# Tuning a nanobody against YahA

The target is YahA from Enterobacteriaceae: MENHAKFVATEILNQLGGNRFIAMTGAKNFACFDENGESGLCFRLPSNFAMKGINLVKIKLTFSDTYLVTFSRVRGATVKEISKFDNIYCDQLECLFNEQTGLATRL

The starting nanobody, numbered sequentially like the target, is: EVQVVESGGGLVQPGGSLRLSCAASGFTFSSGGNLVAWYRQAPGNQHERVAIIYGDNYERYPDSVKGRFTISRDNAKNTGYLQMNSLKSEDTAVYYCARRGFAGPSLSGERYWGQGTQVTVSS

Folding the sequences together gives this model.
């Protein structure tokens, strides 16, 4: 369970670009999670970096072998979902992230 | 060139067992984010995933086959396997093996299916 969630989260980060993604976006506080057998990666973005105040991103590998991607804004104890996309494939992750956050993922 | 060849299908009575094989060439099942998945398709139906084994050996099955099917792989032989027990008439289908990355590409997919192997469960 825990080892599998870490394995999945690591692969999602690799698909985003790994260290390049981190350097380009300032992404931090990476964690794996598991929700009812669906594992994923979540992480934060620095204040005022992304459009619409987005500072929390969650990418879940669903039972359909596609991603459910959620972009949220966290302020104190309040979490507001800004957007959510289902049926996302791995080759769509960078484009979706750029479209939703305005942040470049590569030079 | 990347290829998979499915084999081991046949005609079997309800309650019987079969072991399917998936021989891979041009890639290895032990590589990074690669995983093995088995799908089946009966006439008139869409493909249904019946087993997946991830690079960390985690296995996943839909409820329709859980407890009856077991996926495995032998990295030394670069071969995946699907052990099917307690077969039912509803398991009758062509079975395909596929290599995948997580959430495989949406268009020209990295799925490399062979021609499949027919499994027929009939009295």
């Amino acid at each position: 369970m825990e080892n599998h969630a870490k394995f999945v989260a690591t692969e999602i980060l690799n698909q985003l670009g790994g260290n390049r993604f981190i350097a380009m976006t300032g992404a931090k506080n990476f964690a794996c999670f598991d929700e009812n057998g669906e594992s994923g990666l979540c992480f934060r973005l620095p204040s005022n970096f992304a459009m619409k105040g987005i500072n929390l991103v969650k990418i879940k590998l669903t039972f359909s072998d596609t991603y459910l991607v959620t972009f949220s804004r966290v302020r104190g104890a309040t979490v507001k979902e800004i957007s959510k996309f289902d049926n996302i494939y791995c080759d769509q992750l960078e484009c979706l992230f750029n479209e939703q956050t305005g942040l470049a993922t590569r030079l | 060139e990347v290829q998979v060849v499915e084999s081991g299908g046949g005609l079997v009575q309800p309650g019987g067992s079969l072991r399917l094989s998936c021989a891979a060439s041009g890639f290895t099942f032990s590589s990074g984010g690669n995983l093995v998945a088995w799908y089946r398709q009966a006439p008139g139906n869409q493909h249904e995933r019946v087993a997946i084994i991830y690079g960390d050996n985690y296995e996943r099955y839909p409820d329709s086959v859980k407890g009856r099917f077991t996926i495995s792989r032998d990295n030394a032989k670069n071969t995946g396997y699907l052990q099917m027990n307690s077969l039912k008439s509803e398991d009758t289908a062509v079975y395909y093996c596929a290599r995948r990355g997580f959430a495989g590409p949406s268009l020209s997919g990295e799925r490399y299916w062979g021609q499949g192997t027919q499994v027929t469960v009939s009295s």

All structures here are computer models, and every effect on binding is predicted from them, not measured.

## 1. G55→Y, R60→Y and F102→Q

In the binder's CDR2, G55 grazes target F7, while R60 hydrogen-bonds to the backbone of target G37 and rests on F63. In CDR3, F102 covers target F7, V8, E11 and L61. If the binder carried these mutations, would its binding get stronger?

Result: No, it is predicted to weaken. Q102 adds hydrogen bonds to target V8 and Y67 but leaves F7, which binder Y55 now touches. Y60 loses the bond to target G37. A polar glutamine may suit this largely hydrophobic patch poorly, though the effects cannot be separated. The starting design remains the template, the best design so far, on which each new variant is built.

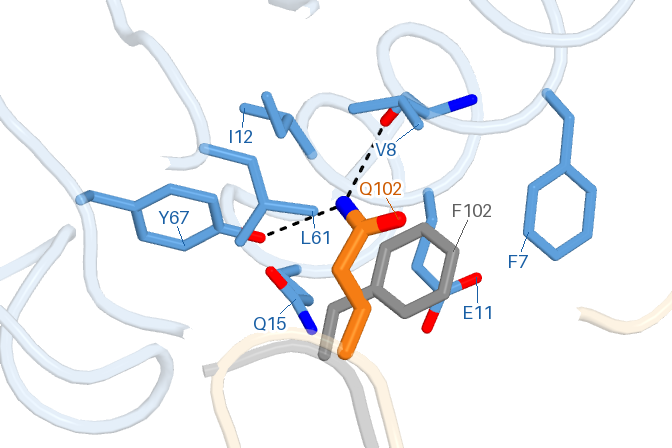
F102→Q, with the old side chain gray, the new one orange and target residues, including F7, V8, E11 and Y67, blue. These views use one predicted model apiece and draw its polar contacts as dashes; the discussion ignores those that don't recur across predictions.

## 2. Y54→A and G55→Q

Binder Y54, in CDR2, lies against target H4 and L61, and G55 skims target F7. True or false: these mutations make the nanobody a weaker binder.

Result: True, it is predicted to be far weaker, and no reliable bound arrangement emerges. Losing the tyrosine ring may remove an important support.

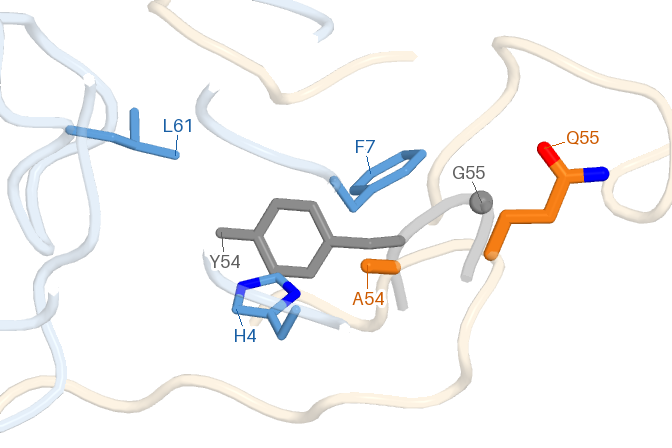
Y54→A and G55→Q beside target H4, F7 and L61.

## 3. D56→M and P105→W

Binder D56, in CDR2, hydrogen-bonds to target H4 and touches F7. In CDR3, P105 rests on target D91. Were the binder to carry both mutations, how would it fare relative to the template?

Result: Likely far worse. The binder cannot be placed with confidence, so contacts offer no explanation. Either the loss of aspartate's hydrogen bond or the bulk of tryptophan could be responsible.

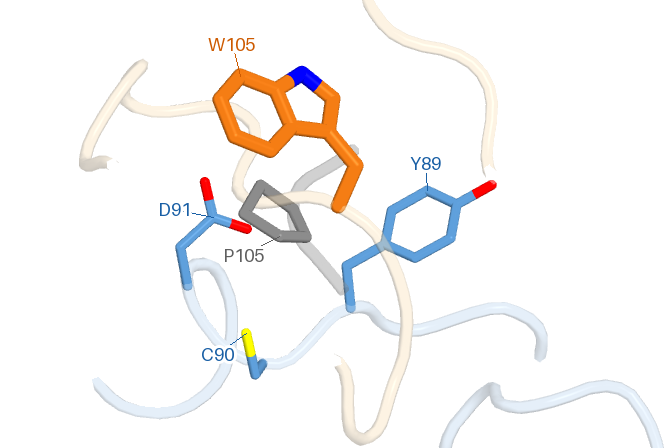
P105→W beside target Y89, C90 and D91.

## 4. Y54→V and G104→S

Binder Y54 contacts target H4 and L61, while G104 in CDR3 brushes target D65, Y89 and C90. Claim: this variant and the template bind about equally. True or false?

Result: False; predicted binding is far worse, with no dependable pose. Both variants lacking Y54 fare badly, hinting that small aliphatic groups cannot replace its ring, although each carries a second mutation.

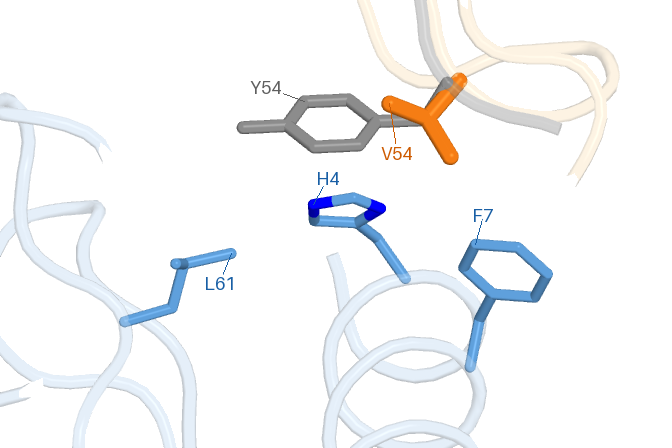
Y54→V laid onto the template's pose, near target H4, F7 and L61.

## 5. G104→A and L107→R

In CDR3, G104 only grazes target D65, Y89 and C90, and L107 has no lasting contact. Is binding lower or higher after these mutations?

Result: Higher, by prediction, and this variant becomes the template. R107 forms a salt bridge with target D91, P105 gains contact with target Y89, and A104 touches as lightly as glycine does. The charge pair is a plausible cause, though alanine may also stiffen the loop.

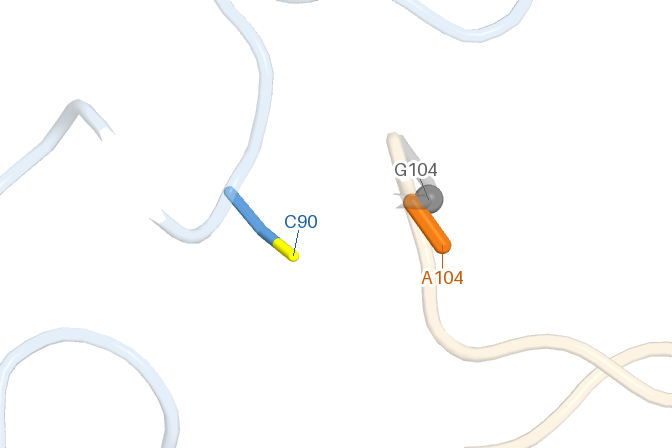
G104→A beside target C90.

## 6. F102→G and A103→I

Binder F102 covers target F7, V8, E11 and L61. Its neighbour A103 touches target T66 and Y67 and bonds through its backbone to D65 and C90. If the binder carried both mutations, would its binding get stronger?

Result: No, predicted binding stays about the same, and the template is kept. The binder shifts: G102 loses contact, and I103 takes over target V8, E11 and L61. One hydrophobic side chain seems to stand in for another.

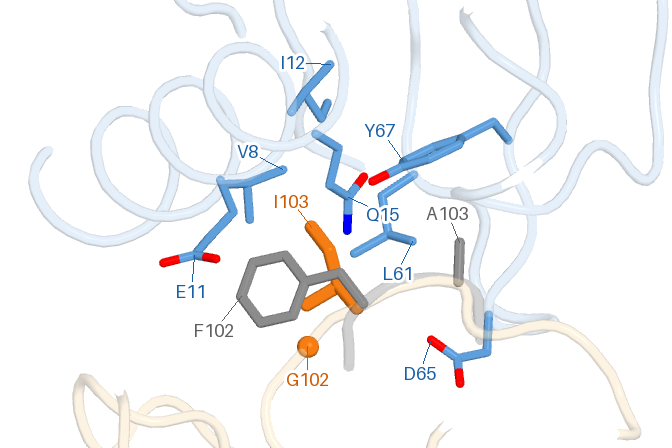
A103→I and F102→G near target V8, E11 and L61, with the old binder laid onto the new pose.

## 7. D56→L, R60→L and R107→E

Binder D56 and R60 hydrogen-bond to target H4 and G37 respectively, and R107 pairs with target D91. True or false: these mutations weaken binding.

Result: True, predicted binding falls sharply, and no convincing pose is found. Leucine side chains cannot hydrogen-bond, and glutamate may repel target D91. Any of these changes could contribute.

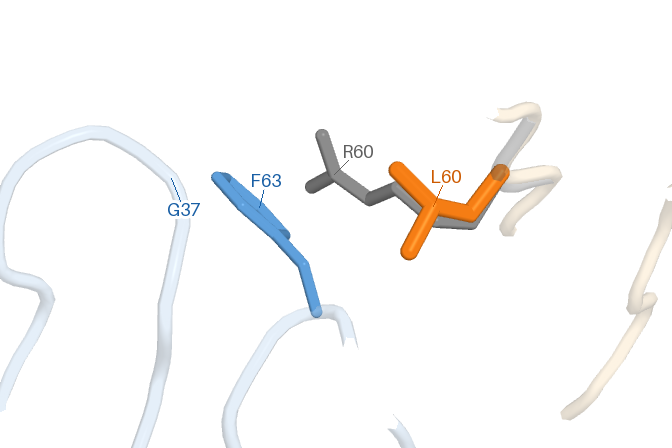
R60→L laid onto the template's pose, beside target G37 and F63.

## 8. F102→G and A104→G

Binder F102 sits on the hydrophobic patch around target V8, and A104 skims target D65, Y89 and C90. Were both to become glycine, how would the binder fare relative to the template?

Result: Likely worse. The pose shifts, G102 only grazes target E11, and A103 loses target D65, T66 and Y67. Unlike variant 6, this one has no isoleucine to fill the vacated patch, which probably outweighs its new backbone bonds to target Y67 and C90.

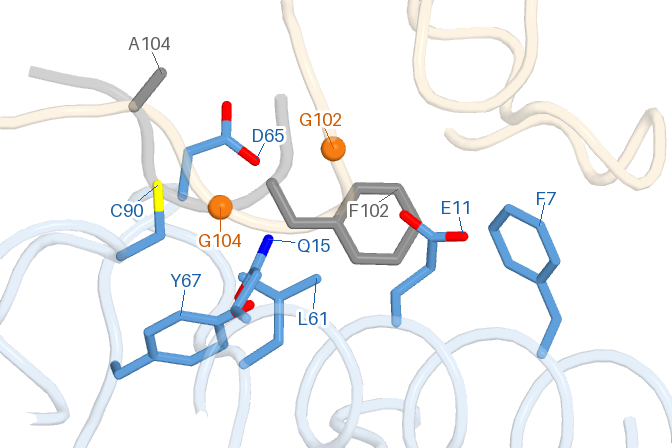
F102→G and A104→G near target F7, E11, L61 and Y67.

## 9. G55→L and D56→H

Binder G55 brushes target F7, while D56 touches target F7 and hydrogen-bonds to H4. Claim: this variant and the template bind about equally. True or false?

Result: False; the variant is predicted to bind far worse. In a shifted pose, L55 meets target F7, and H56 touches target E2 instead of H4. Every variant replacing D56 does badly, suggesting that its hydrogen bond matters, though it is never changed alone.

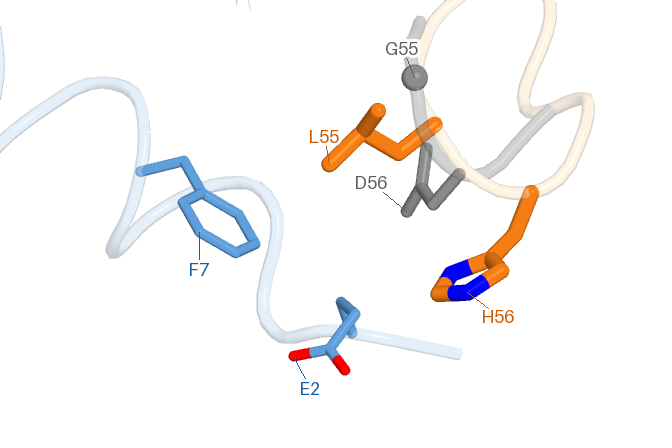
D56→H and G55→L near target E2 and F7, with the old binder laid onto the new pose.

## 10. G33→I, R60→Q and A103→I

In CDR1, G33 grazes target F7 and E11. Binder R60 contacts target G37 and F63, and A103 lies against target T66 and Y67. Is binding lower or higher after these mutations?

Result: Higher in the prediction, and all three enter the template. The pose shifts so that I103 displaces binder F102 from target F7, V8 and E11, and also reaches target L61. Framework Y39 gains a hydrogen bond to target D65, and A104 meets target Y67. Q60 keeps the bond to target G37, while I33 has no steady partner here. Isoleucine's fit on the patch may help, but the gain belongs to the combination.

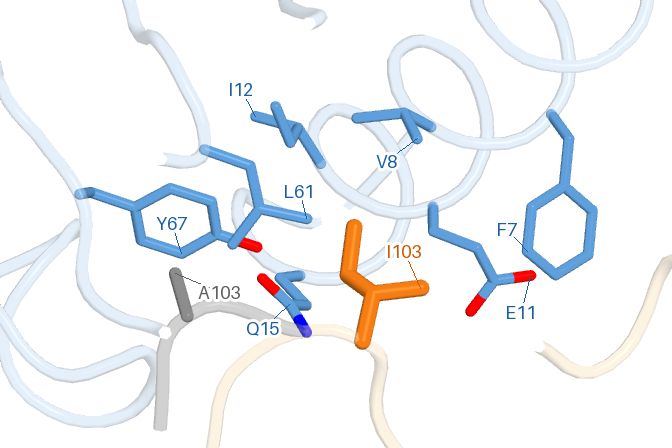
A103→I near target F7, V8, E11 and L61, with the old binder laid onto the new pose.

## 11. I103→W and P105→L

Binder I103 covers the hydrophobic patch. P105 touches target D65 and Y89 and shares a backbone hydrogen bond with C90. If the binder carried these larger residues, would its binding get stronger?

Result: No, it is expected to weaken. W103 keeps the patch and adds a hydrogen bond to target Y67, but L105 only brushes target Y89 and C90. The lost backbone bond may cost more than tryptophan supplies.

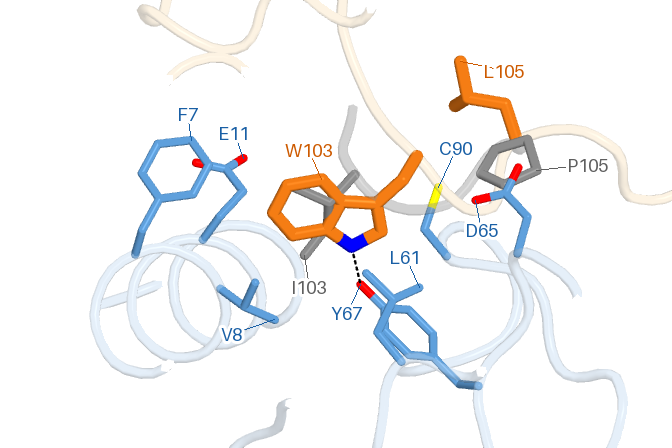
I103→W and P105→L near target F7, V8, D65, Y67 and C90.

## 12. L35→V and P105→R

L35 in CDR1 makes no lasting contact, while binder P105 meets target D65, Y89 and C90. True or false: these mutations make the nanobody a weaker binder.

Result: False, it is predicted to be stronger and becomes the template. R105 keeps proline's contacts and adds a backbone-to-backbone hydrogen bond with target D65. Unlike proline, arginine has a backbone NH to donate. So does the leucine of variant 11, however, so the side chain or its neighbours probably matter too. Binder V35 still has no partner, but could act indirectly.

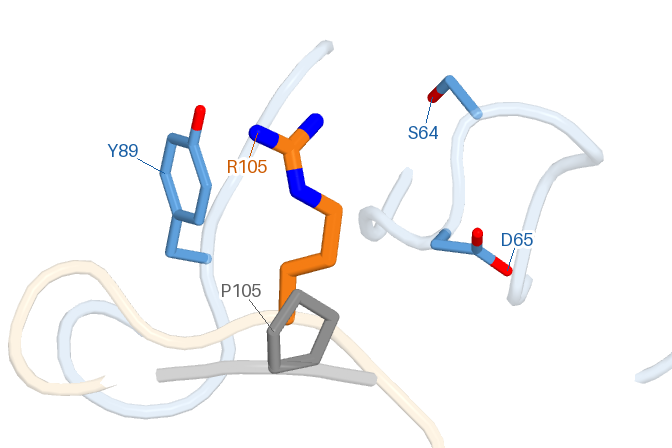
P105→R beside target S64, D65 and Y89.

## 13. I103→M and A104→Y

Binder I103 rests on target F7, V8, E11 and L61, and A104 on target Y67. Were the binder to carry both mutations, how would it fare relative to the template?

Result: Likely far worse. The binder moves, leaving M103 on target E11 and Q15, and Y104 only skimming target Y89 and C90. Binder R100 loses its salt bridge with target D65. Tyrosine may be too bulky here, pushing the loop off the patch.

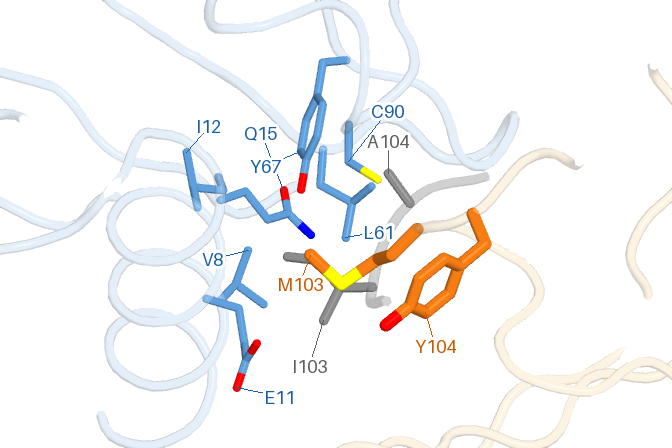
I103→M and A104→Y near target E11, Q15, Y67 and C90.

## 14. R105→K, S108→G and E110→G

In CDR3, R105 bonds to target D65 and C90, S108 bonds to target D91, and E110 grazes target Y89. Claim: this variant and the template bind about equally. True or false?

Result: True, as modelled, so the template stays. K105 and G108 keep those hydrogen bonds, and G110 loses only a marginal contact. The bonds use the binder's backbone, which probably explains the tolerance.

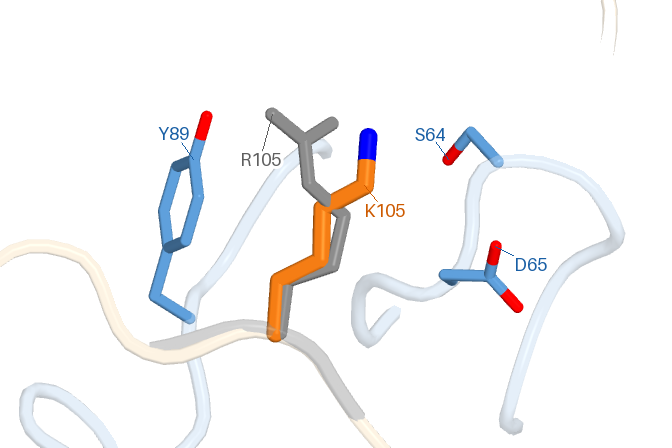
R105→K beside target S64, D65 and Y89.

## 15. G32→R and N34→L

Neither of these CDR1 residues steadily touches the target. Is binding lower or higher after the mutations?

Result: Neither; predicted binding is essentially the same, and the template stands. R32 finds no partner. L34 gains target E11 while binder I33, which touches it in the current template, lets go, so the exchange may be even.

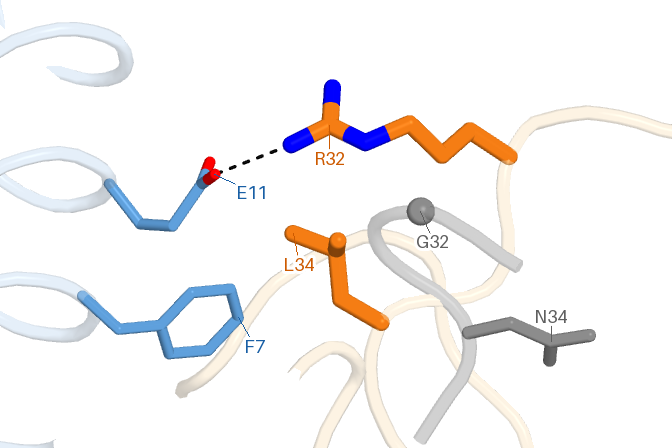
N34→L and G32→R near target F7 and E11.

## 16. I33→T and F102→G

Binder I33 lies against target F7 and E11, and F102 now touches target C90. If the binder carried these mutations, would its binding get stronger?

Result: No, it is predicted to stay about the same, and neither mutation is kept. Both positions lose their contacts. With binder I103 covering the patch, these side chains appear dispensable.

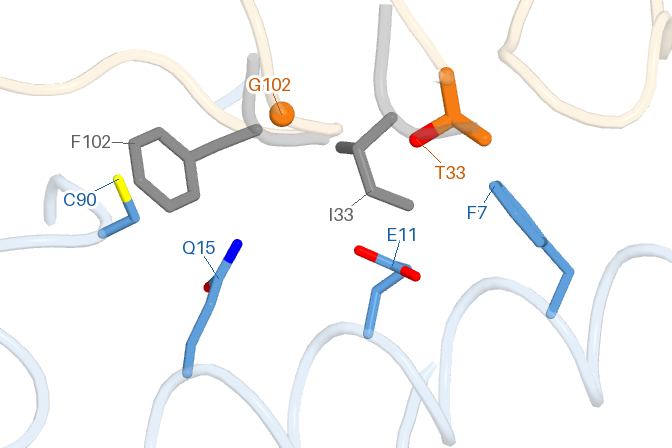
F102→G and I33→T near target F7, E11, Q15 and C90.

## 17. S31→P, G32→R and R111→E

S31 and G32 in CDR1 and R111 in CDR3 all lack stable target contacts. True or false: these mutations weaken binding.

Result: False; computed binding barely shifts, and the template is unchanged. R32 forms a salt bridge with target E11, and Q60 gains target F63. The contacts do not explain why these additions bring no benefit.

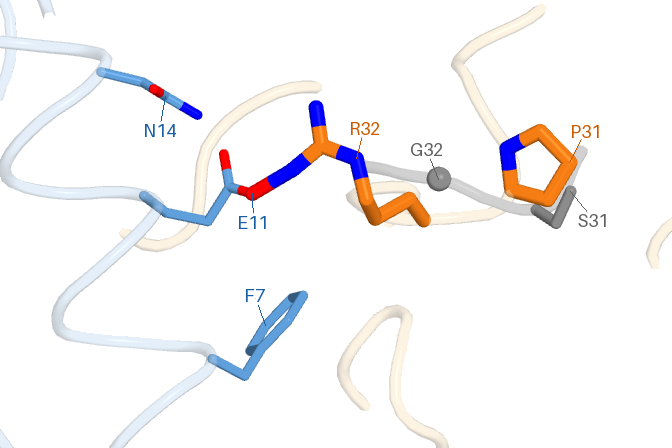
G32→R and S31→P near target F7, E11 and N14.

## 18. Q60→E and I103→P

Binder Q60 hydrogen-bonds to the backbone of target G37, and I103 occupies the hydrophobic patch. Were the binder to carry both mutations, how would it fare relative to the template?

Result: Likely far worse. E60 loses the bond, plausibly because glutamate cannot donate one. P103 touches only target L61 and D65. Binder F102 returns to target F7, V8 and L61, but apparently cannot make up the losses.

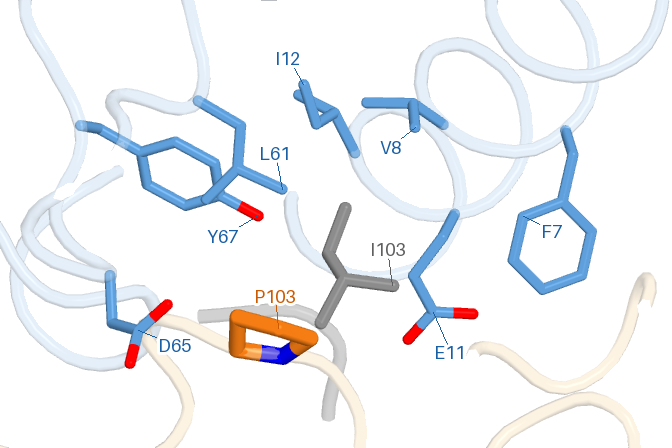
I103→P near target F7, V8, L61 and D65.

## 19. S30→N and N57→G

S30 in CDR1 and N57 in CDR2 have no consistent target partners. Claim: this variant and the template bind about equally. True or false?

Result: True, by prediction, and the template is retained. Neither new residue engages the target, which probably explains the tie.

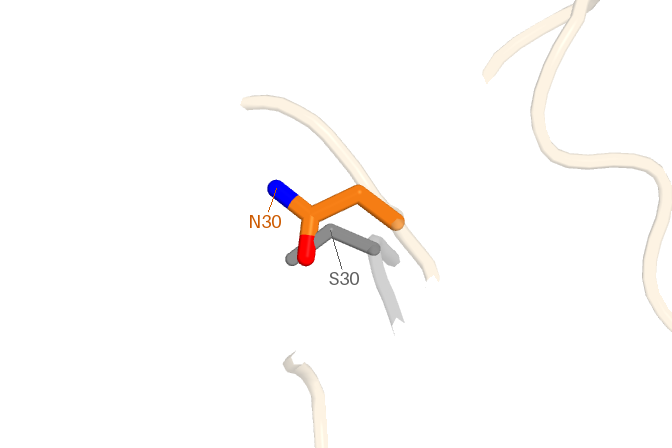
S30→N, with no target residue close enough to be drawn.

## What YahA wants from a binder

The best design overall is variant 12: EVQVVESGGGLVQPGGSLRLSCAASGFTFSSGINVVAWYRQAPGNQHERVAIIYGDNYEQYPDSVKGRFTISRDNAKNTGYLQMNSLKSEDTAVYYCARRGFIARSRSGERYWGQGTQVTVSS

It carries G33→I, L35→V, R60→Q, A103→I, G104→A, P105→R and L107→R. Its interface is modelled with confidence, and it is predicted to bind far better than the starting design.

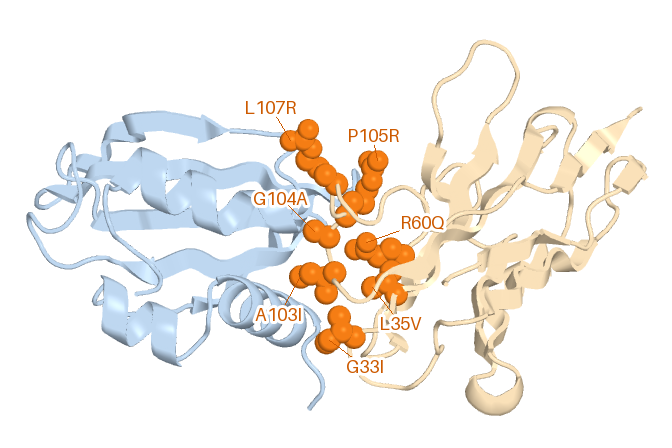
The final complex, with the target pale blue, the binder pale orange and side chains that differ from the start as orange spheres.

Because the mutations come in groups, lessons about single positions are inferences. The predictions favor a hydrophobic side chain on target F7, V8, E11 and L61, supplied here by binder I103, with a small A104 beside it against target Y67. At binder position 105, they favor arginine or lysine, whose backbone pairs with target D65 and C90.

Target D65 also draws a hydrogen bond from binder Y39 and salt bridges from binder R49 and R100. Arginine appears to suit binder position 107, although in the final model it lies on target Y89 and Q92 and bonds to D91 through its backbone.

In CDR2, the predictions favor keeping aromatic Y54 against target H4 and L61, D56 bonded to target H4, and a hydrogen-bond donor such as Q60 facing target G37.

They disfavor leaving the hydrophobic patch uncovered, replacing binder Y54 or D56, and putting large aromatic residues at binder positions 103 to 105. Extra contacts from binder positions 32 and 34 bring no predicted gain.